# A nanobody at the strands and loops of a CYTH domain

The target, a bacterial CYTH domain-containing protein: MEIERKFLVLNDDFKAKATAVHNIIQAYLVADERCTVRIRLCNDEAYLTIKGKTNEGGLSRSEYEYSVPFEEAKEMLTLCLPGYIMKQRYCVPHKGHVWEVDVFEGRHKGLVIAEVELATEDESIELPDWIGNEVTGDKRYYNSFIAGIQK

The starting binder, a nanobody: DVQLVESGGGLVQPGGSLRLSCAASGRTFSVLTQGWFRQAPGKEREFIGAIRVARGSPYYAVSEKGRFTISRDNSKNTLYLQMNSLRPEDTAVYYCAARRVHRMYFFEGKVDYWGQGTLVTVSS

Folding the sequences together gives this model.
Amino acid sequence: MEIERKFLVLNDDFKAKATAVHNIIQAYLVADERCTVRIRLCNDEAYLTIKGKTNEGGLSRSEYEYSVPFEEAKEMLTLCLPGYIMKQRYCVPHKGHVWEVDVFEGRHKGLVIAEVELATEDESIELPDWIGNEVTGDKRYYNSFIAGIQK
Amino acid sequence: DVQLVESGGGLVQPGGSLRLSCAASGRTFSVLTQGWFRQAPGKEREFIGAIRVARGSPYYAVSEKGRFTISRDNSKNTLYLQMNSLRPEDTAVYYCAARRVHRMYFFEGKVDYWGQGTLVTVSS
Repeated sequence: MEIERKFLVLNDDFKAKATAVHNIIQAYLVADERCTVRIRLCNDEAYLTIKGKTNEGGLSRSEYEYSVPFEEAKEMLTLCLPGYIMKQRYCVPHKGHVWEVDVFEGRHKGLVIAEVELATEDESIELPDWIGNEVTGDKRYYNSFIAGIQK
Repeated sequence: DVQLVESGGGLVQPGGSLRLSCAASGRTFSVLTQGWFRQAPGKEREFIGAIRVARGSPYYAVSEKGRFTISRDNSKNTLYLQMNSLRPEDTAVYYCAARRVHRMYFFEGKVDYWGQGTLVTVSS
């Protein structure tokens, strides 16, 4: 079960506080309300990820993930629906949580979205100073919407 | 299901070395990241480091840099923690942990599988 909250950011102060940066290319074999099936290249690793429907609260969805051979994943990307996401993911520890701040590239350059993984839906978190408005549950900030697959 | 079984704990003198092992069994193909935690008496459980199963490149908590090495033997499905230059403050129960996702950072609430723990005592 994946549980997360999403936010916009106020500035790029998160970059100096990051402990890791990952280069991500991803696309979707399936993307609808019931489920997404995603191929992701993350640096020199590759993953197949299946996510279920987001719950009524907007925070939680089932998640199944499998490592796949990198060269096969590149081939599988050619089978995906049109609309790739390219982004850098900054991993930023803060007050007991790790924030994943995605700086989108390519046709979405300028978009920055921060996510934080939670142990439970009602877990309290301390927001970093660079965090802006919460957009959890706002479909305009779902990766599948950003990729241009709709819905 | 996945079972994680630690071994190799025990009593060791300051300055000594110890290698902990964590054997994984069951549906291990679903394990994408493994790591080590420890809990000293009266303290919160703390993250030591993690390794992705696919690549074998470890990541360490800043405080443990240089003395501990994390590795895996994929043929034996076994995770290792090599501990060198041990100090009395390293006395703790050491836990093997695993996740079903590729994220490197472990939070106690997001660990999918825990081992039972193995006690390491550093004392003269």

The site is rich in glutamate. The binding loops CDR1 and CDR2 meet target strands carrying Glu45, Tyr47, Glu65 and Tyr66, while CDR3 reaches from target Glu65 to Glu117 and the loop residues Met1, Leu118 and Ala119. Numbering is sequential along each chain and follows no antibody scheme.

All structures and binding effects here are computed, not measured. Each variant mutates the baseline, the best binder so far, and is compared with it.

## CDR3 around target Glu117, and a CDR1 contact

Problem. Binder Leu32 rests on target Tyr47, Glu65, Tyr66 and Ser67. Binder Lys110 lies along target residues 117 to 119, forming a salt bridge with Glu117 and hydrogen bonds to the Met1 and Leu118 backbones. Predict how Leu32 to His with Lys110 to Trp shifts affinity.

Solution. Downward; predicted affinity drops sharply. No reliable bound structure emerges, and this variant cannot separate the two mutations' effects.

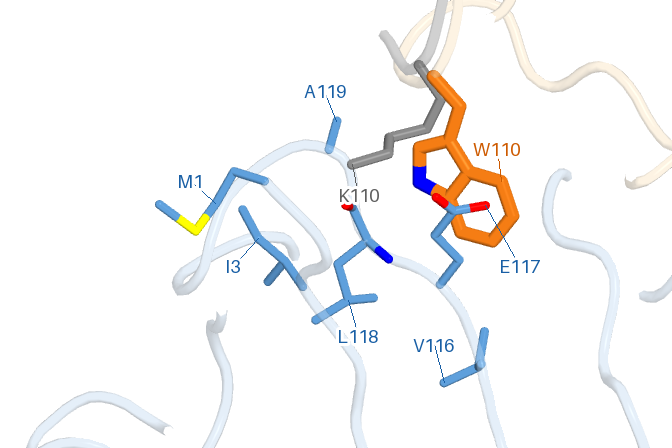
Lys110 to Trp, overlaid on the baseline pose, with the old side chain gray, the new one orange and target residues, including Met1 and Glu117, blue. Dashes in these pictures mark polar contacts in a single prediction; only those that persist from model to model count as bonds in the text.

Problem. Binder Arg103 forms salt bridges with target Glu2, Glu4, Glu100 and Glu117, close to the like charge of target Arg89. What would you expect from Arg103 to Tyr?

Solution. Expect much weaker binding. The binder cannot be placed with confidence, probably because a neutral ring leaves the clustered carboxylates without their positive partner.

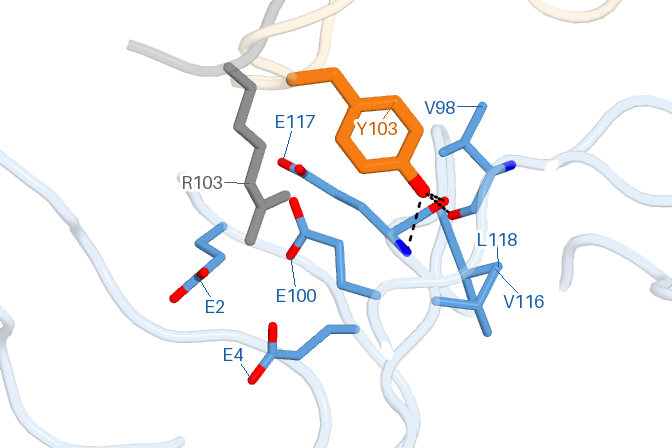
Arg103 to Tyr beside target Glu2, Glu4, Glu100 and Glu117.

Problem. Binder Lys110 offers its amine to target Glu117 and the nearby backbone. Would Lys110 to Arg be a step backward?

Solution. No, the prediction is more like standing still, and the starting design remains the baseline. Arginine keeps the packing, the salt bridge and the bond to target Met1, though not the bond to Leu118. One long cation seems to substitute for the other.

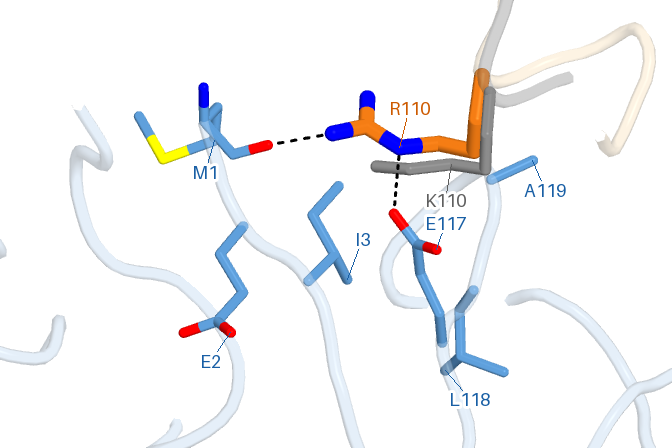
Lys110 to Arg near target Met1, Glu117 and Leu118.

Problem. Binder Met104 has no consistent target contact, and binder Phe107 leans on target His97. In what direction, if any, would Met104 to Ile with Phe107 to Leu move binding?

Solution. Upward, by prediction, and both mutations enter the baseline. Ile104 still lacks a steady partner, while Leu107 touches target His97, Glu117 and Leu118. Binder Val62 and Tyr105 pick up target Pro93 and Glu100, respectively, and binder Lys110 loses its salt bridge. Leucine may fit this surface better than a flat ring, but neither mutation is tested alone.

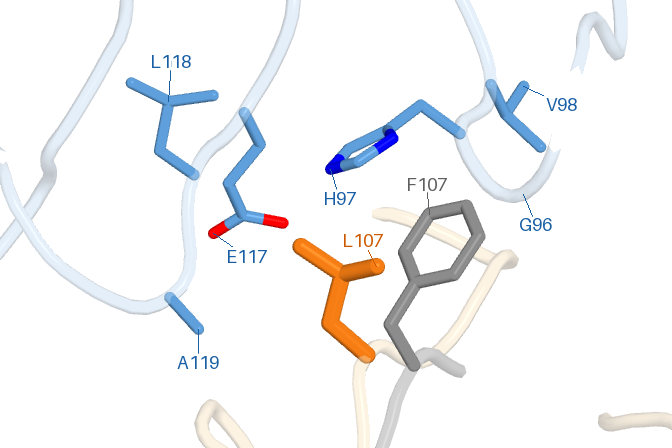
Phe107 to Leu near target His97, Glu117 and Leu118.

Problem. Binder Lys110 now bonds to the target's Met1 backbone and lies against Glu117 and Ala119. Is binding enhanced by Lys110 to Trp alone?

Solution. No, predicted binding is greatly diminished, with no dependable pose. The bulky, uncharged indole probably cannot take the place of a slender cation. This mutation is thus damaging even without Leu32 to His.

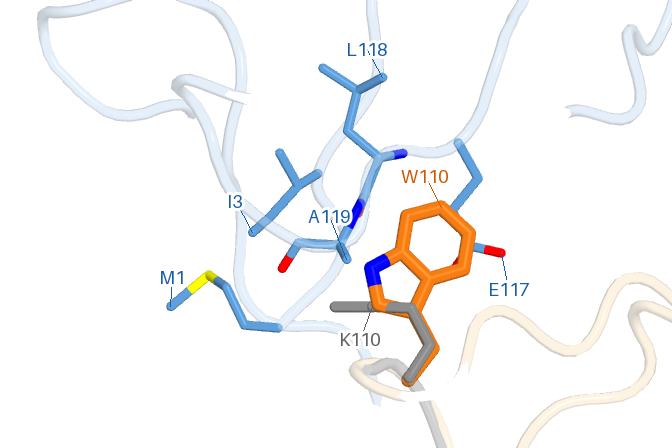
Lys110 to Trp, overlaid on the baseline pose, near target Met1, Glu117 and Ala119.

## The strands bearing target Glu45 and Tyr66

Problem. In this baseline, binder Arg55 of CDR2 rests against target Glu45. Is Arg55 to Gly predicted to strengthen or weaken binding?

Solution. Neither; predicted binding stays about the same, and the baseline stands. Glycine only grazes Glu45, and binder Arg103 sits near target Arg89 again. The arginine side chain at 55 apparently contributes little overall, despite its acidic neighbour.

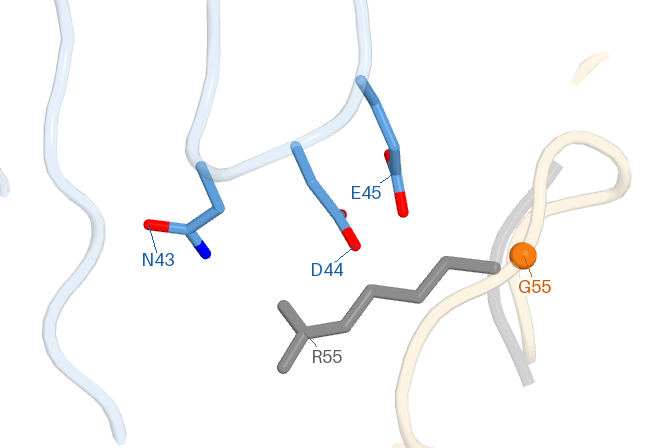
Arg55 to Gly beside target Asn43, Asp44 and Glu45.

Problem. Binder Phe29 in CDR1 contacts target Tyr66, and binder Arg100 in CDR3 just brushes target Glu65. Predict how Phe29 to Leu with Arg100 to Tyr shifts affinity.

Solution. Downward; affinity likely drops steeply, and no trustworthy complex is found. Losing an aromatic contact or a positive charge near an acidic surface could each matter, but the paired change leaves the cause open.

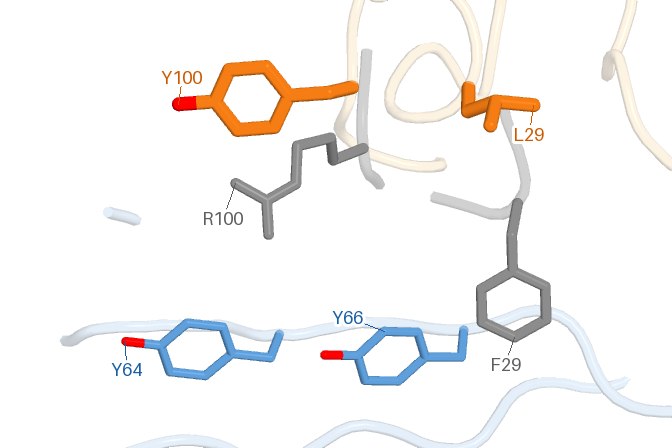
Phe29 to Leu and Arg100 to Tyr, with target Tyr64 and Tyr66.

Problem. Binder Leu32 in CDR1 spans target Tyr47, Glu65, Tyr66 and Ser67. What would you expect from Leu32 to Val?

Solution. Expect far weaker binding, with no settled pose. Valine is also hydrophobic, but it is shorter and branches next to the backbone. Leucine's reach and shape probably matter, which is compatible with the earlier variant containing His32.

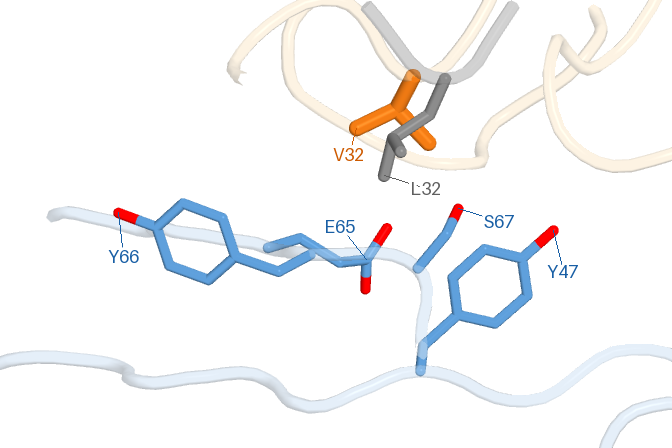
Leu32 to Val against target Tyr47, Glu65, Tyr66 and Ser67.

Problem. Binder Arg55 still lies against target Glu45. Would Arg55 to Ser be a step backward?

Solution. No, it is a predicted step forward, and Ser55 joins the baseline. Serine both touches Glu45 and hydrogen-bonds to it. Binder Tyr105 gains a bond to target Thr19 and trades target Glu100 for Cys91, while binder Val62 leaves target Pro93. A short, well-placed donor may supply what glycine cannot, with less flexibility to surrender than arginine.

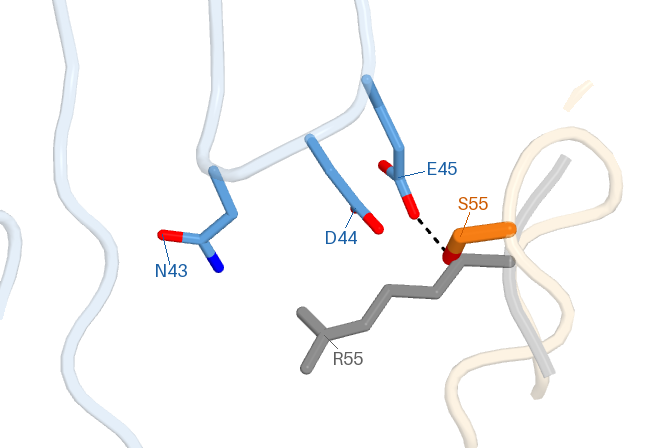
Arg55 to Ser beside target Asp44 and Glu45.

## CDR3 at the target's N terminus and Glu117

Problem. Binder Leu107 touches target His97, Glu117 and Leu118. In what direction, if any, would Leu107 to Tyr move binding?

Solution. No direction; predicted binding stays put, and Leu107 is retained. Tyrosine keeps only the His97 contact. Binder Val62 regains target Pro93, and binder Tyr105 loses target Cys91. Position 107 seems tolerant, which cautions against crediting leucine alone for the earlier gain.

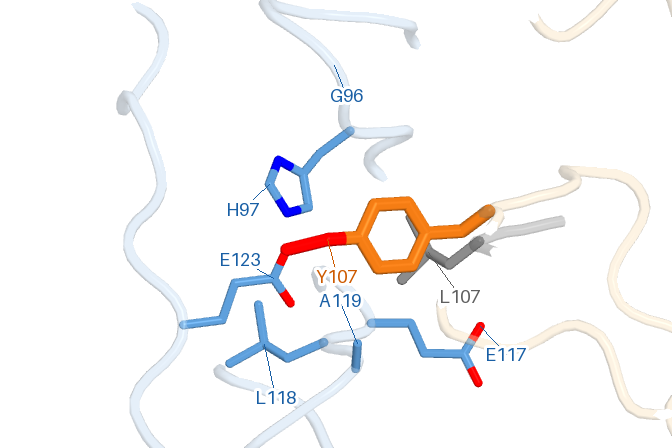
Leu107 to Tyr near target His97, Glu117 and Leu118.

Problem. Binder Lys110 runs along target Glu117, Leu118 and Ala119 and bonds to the Met1 backbone. Is binding enhanced by Lys110 to Ser?

Solution. No, modelled binding is diminished. Serine scarcely reaches Glu117 and appears too short to bridge to Met1. Contacts also shift elsewhere: for example, binder Arg52 and His102 lose their packing against target Glu45 and Glu65, respectively.

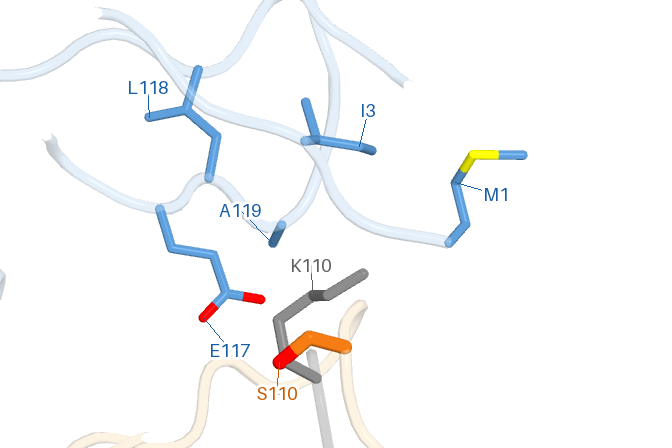
Lys110 to Ser near target Met1, Glu117 and Ala119.

Problem. Binder Lys110 has those same contacts, without a salt bridge, in a baseline carrying Ser55, Ile104 and Leu107. Is Lys110 to Arg predicted to strengthen or weaken binding here?

Solution. It is predicted to strengthen it, and Arg110 is carried forward. Arginine preserves lysine's contacts, reaches target Ile3 and restores the salt bridge with Glu117. The same mutation made little difference earlier, perhaps because lysine then had that bridge already. A mutation's value can depend on the rest of the binder.

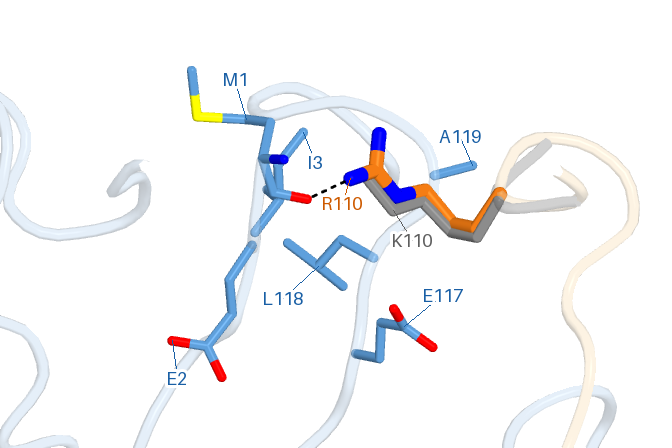
Lys110 to Arg near target Met1, Ile3 and Glu117.

Problem. Binder Arg103 pairs with target Glu2, Glu4, Glu100 and Glu117, also pressing against the latter two. Predict how Arg103 to Gly shifts affinity.

Solution. Downward; computed affinity falls a long way, and the binder's placement becomes uncertain. A large ring and an absent side chain fare alike here, which points to lost positive charge as the shared cause.

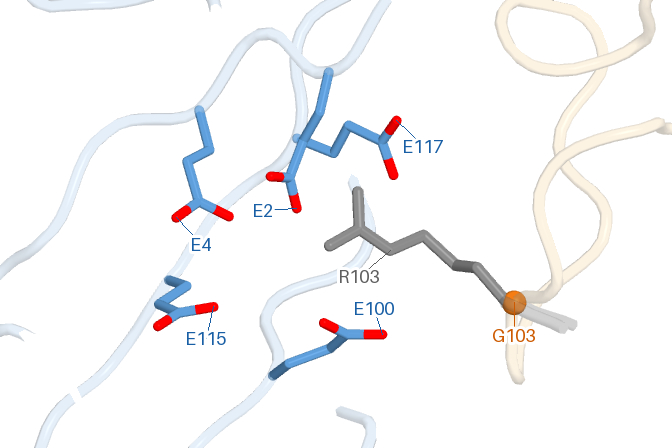
Arg103 to Gly among target Glu2, Glu4, Glu100 and Glu117.

## CDR2 beside target Glu45

Problem. Binder Ala54 sets its methyl group against target Glu45. What would you expect from Ala54 to Arg?

Solution. Expect weaker binding. Arginine gives up the Glu45 contact and only skims target Ser67, Val68 and Pro69. It is probably too long to use a partner so close, so a nearby opposite charge does not guarantee a salt bridge.

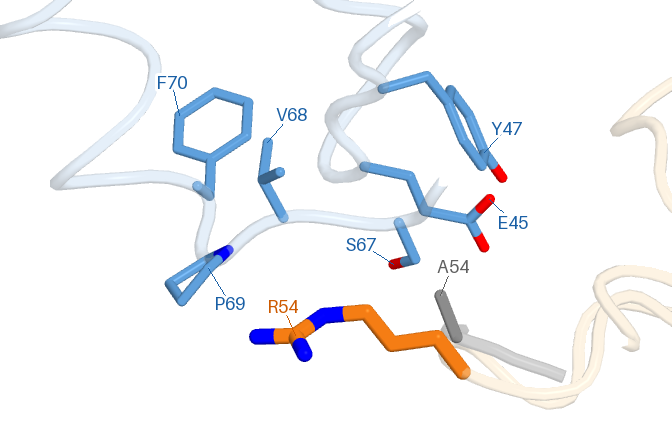
Ala54 to Arg with target Glu45, Ser67, Val68 and Pro69.

## CDR3 across the target's strands

Problem. Binder Tyr105 lies on target Cys91 and Val98. Would Tyr105 to Leu be a step backward?

Solution. Yes, predicted binding worsens greatly, leaving no reliable pose to inspect. This nonpolar patch may need the broad face of a ring. The hydroxyl, which bonds to target Thr19 in some baselines, could also contribute.

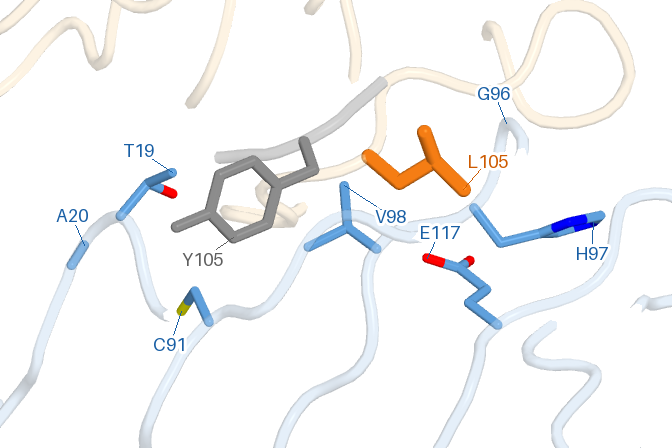
Tyr105 to Leu near target Thr19, Cys91 and Val98.

Problem. Binder His102 nestles against target Arg40, Tyr47 and Glu65. Its side chain hydrogen-bonds to Arg40 and Glu65, and its backbone to Glu65. In what direction, if any, would His102 to Thr move binding?

Solution. Downward, by prediction. Threonine retains only the Tyr47 contact and the backbone bond, probably because it lacks the imidazole's reach. Binder Leu32 also loses target Tyr66, and binder Tyr59 loses a hydrogen bond to target Thr19.

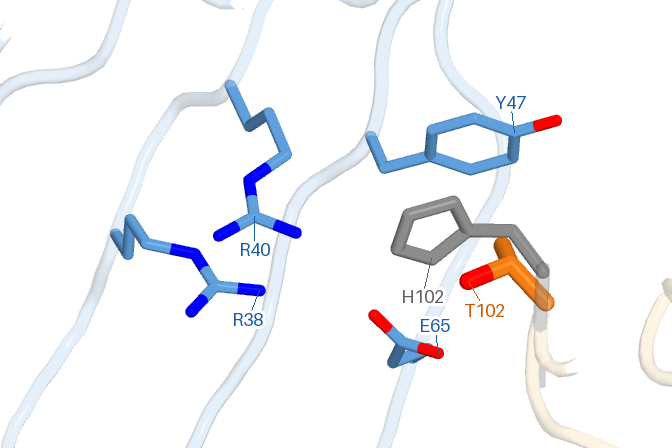
His102 to Thr beside target Arg40, Tyr47 and Glu65.

Problem. Binder Arg99 forms a salt bridge with target Glu117. Is binding enhanced by Arg99 to Ser?

Solution. No, computed binding is severely diminished, and no convincing complex results. Short, neutral serine cannot make the bridge, which seems important even though binder Arg103 and Arg110 engage the same glutamate. Arg99 might also help shape CDR3.

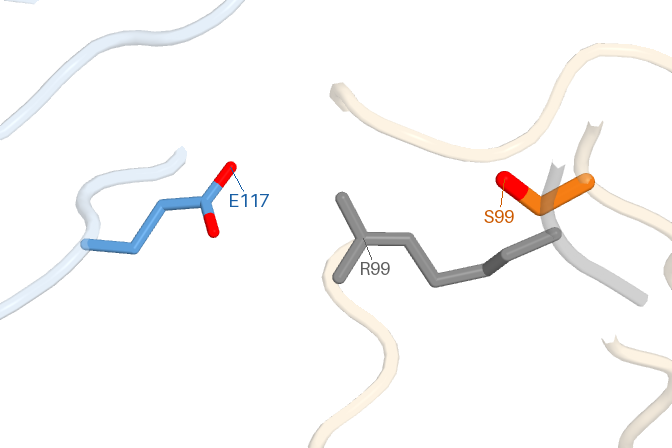
Arg99 to Ser opposite target Glu117.

Problem. Binder Phe106 makes no lasting contact with the target. Is Phe106 to Leu predicted to strengthen or weaken binding?

Solution. It is predicted to strengthen it, and Leu106 enters the baseline. Leucine has no steady partner either, but binder Ile104 now meets target His22 and Cys91. Binder Arg103 exchanges its bridges to target Glu4 and Glu100 for one to Glu63, and binder His102 loses its bond to target Arg40. The loop may settle differently, though these mixed changes do not clearly explain the gain.

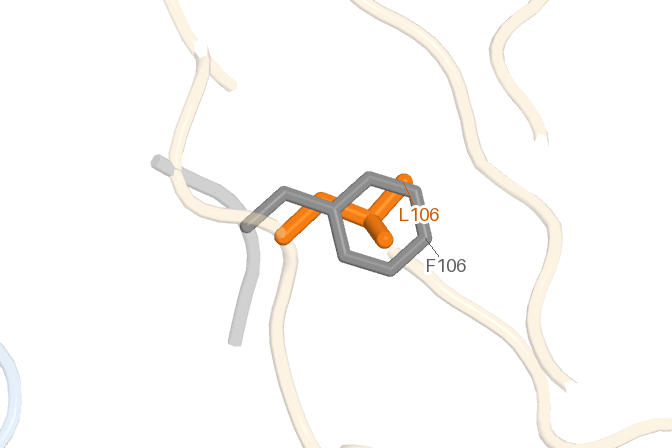
Phe106 to Leu, with no target residue close enough to be drawn.

## The whole interface

The best design combines Arg55 to Ser, Met104 to Ile, Phe106 to Leu, Phe107 to Leu and Lys110 to Arg. It is predicted to bind far better than the start, with a confidently modelled interface.

Its sequence: DVQLVESGGGLVQPGGSLRLSCAASGRTFSVLTQGWFRQAPGKEREFIGAIRVASGSPYYAVSEKGRFTISRDNSKNTLYLQMNSLRPEDTAVYYCAARRVHRIYLLEGRVDYWGQGTLVTVSS

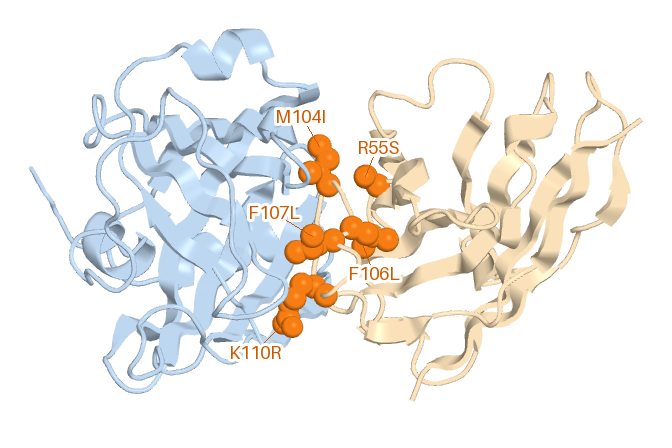
The final complex, with the target pale blue, the binder pale orange and side chains that differ from the start as orange spheres.

The predictions favor long, positive side chains in CDR3: Arg99 and Arg103 facing the acidic patch around target Glu117, and Arg110 lying between that residue and the target's N terminus. They also favor well-fitted side chains on the strands, with binder Leu32 on target Tyr47 and Tyr66, binder His102 bonding to target Glu65, and binder Tyr105 on target Val98.

Beside target Glu45, where the unmutated binder Arg52 already supplies a salt bridge, they favor a small residue at 54 and a short hydrogen-bond donor at 55. Position 107 accepts leucine or tyrosine, and leucine is preferred to phenylalanine at 106, apparently indirectly. The predictions argue against removing the charge at binder positions 99, 103 or 110, shrinking the side chains at 32, 102 or 105, and placing arginine at 54 merely because a glutamate is near.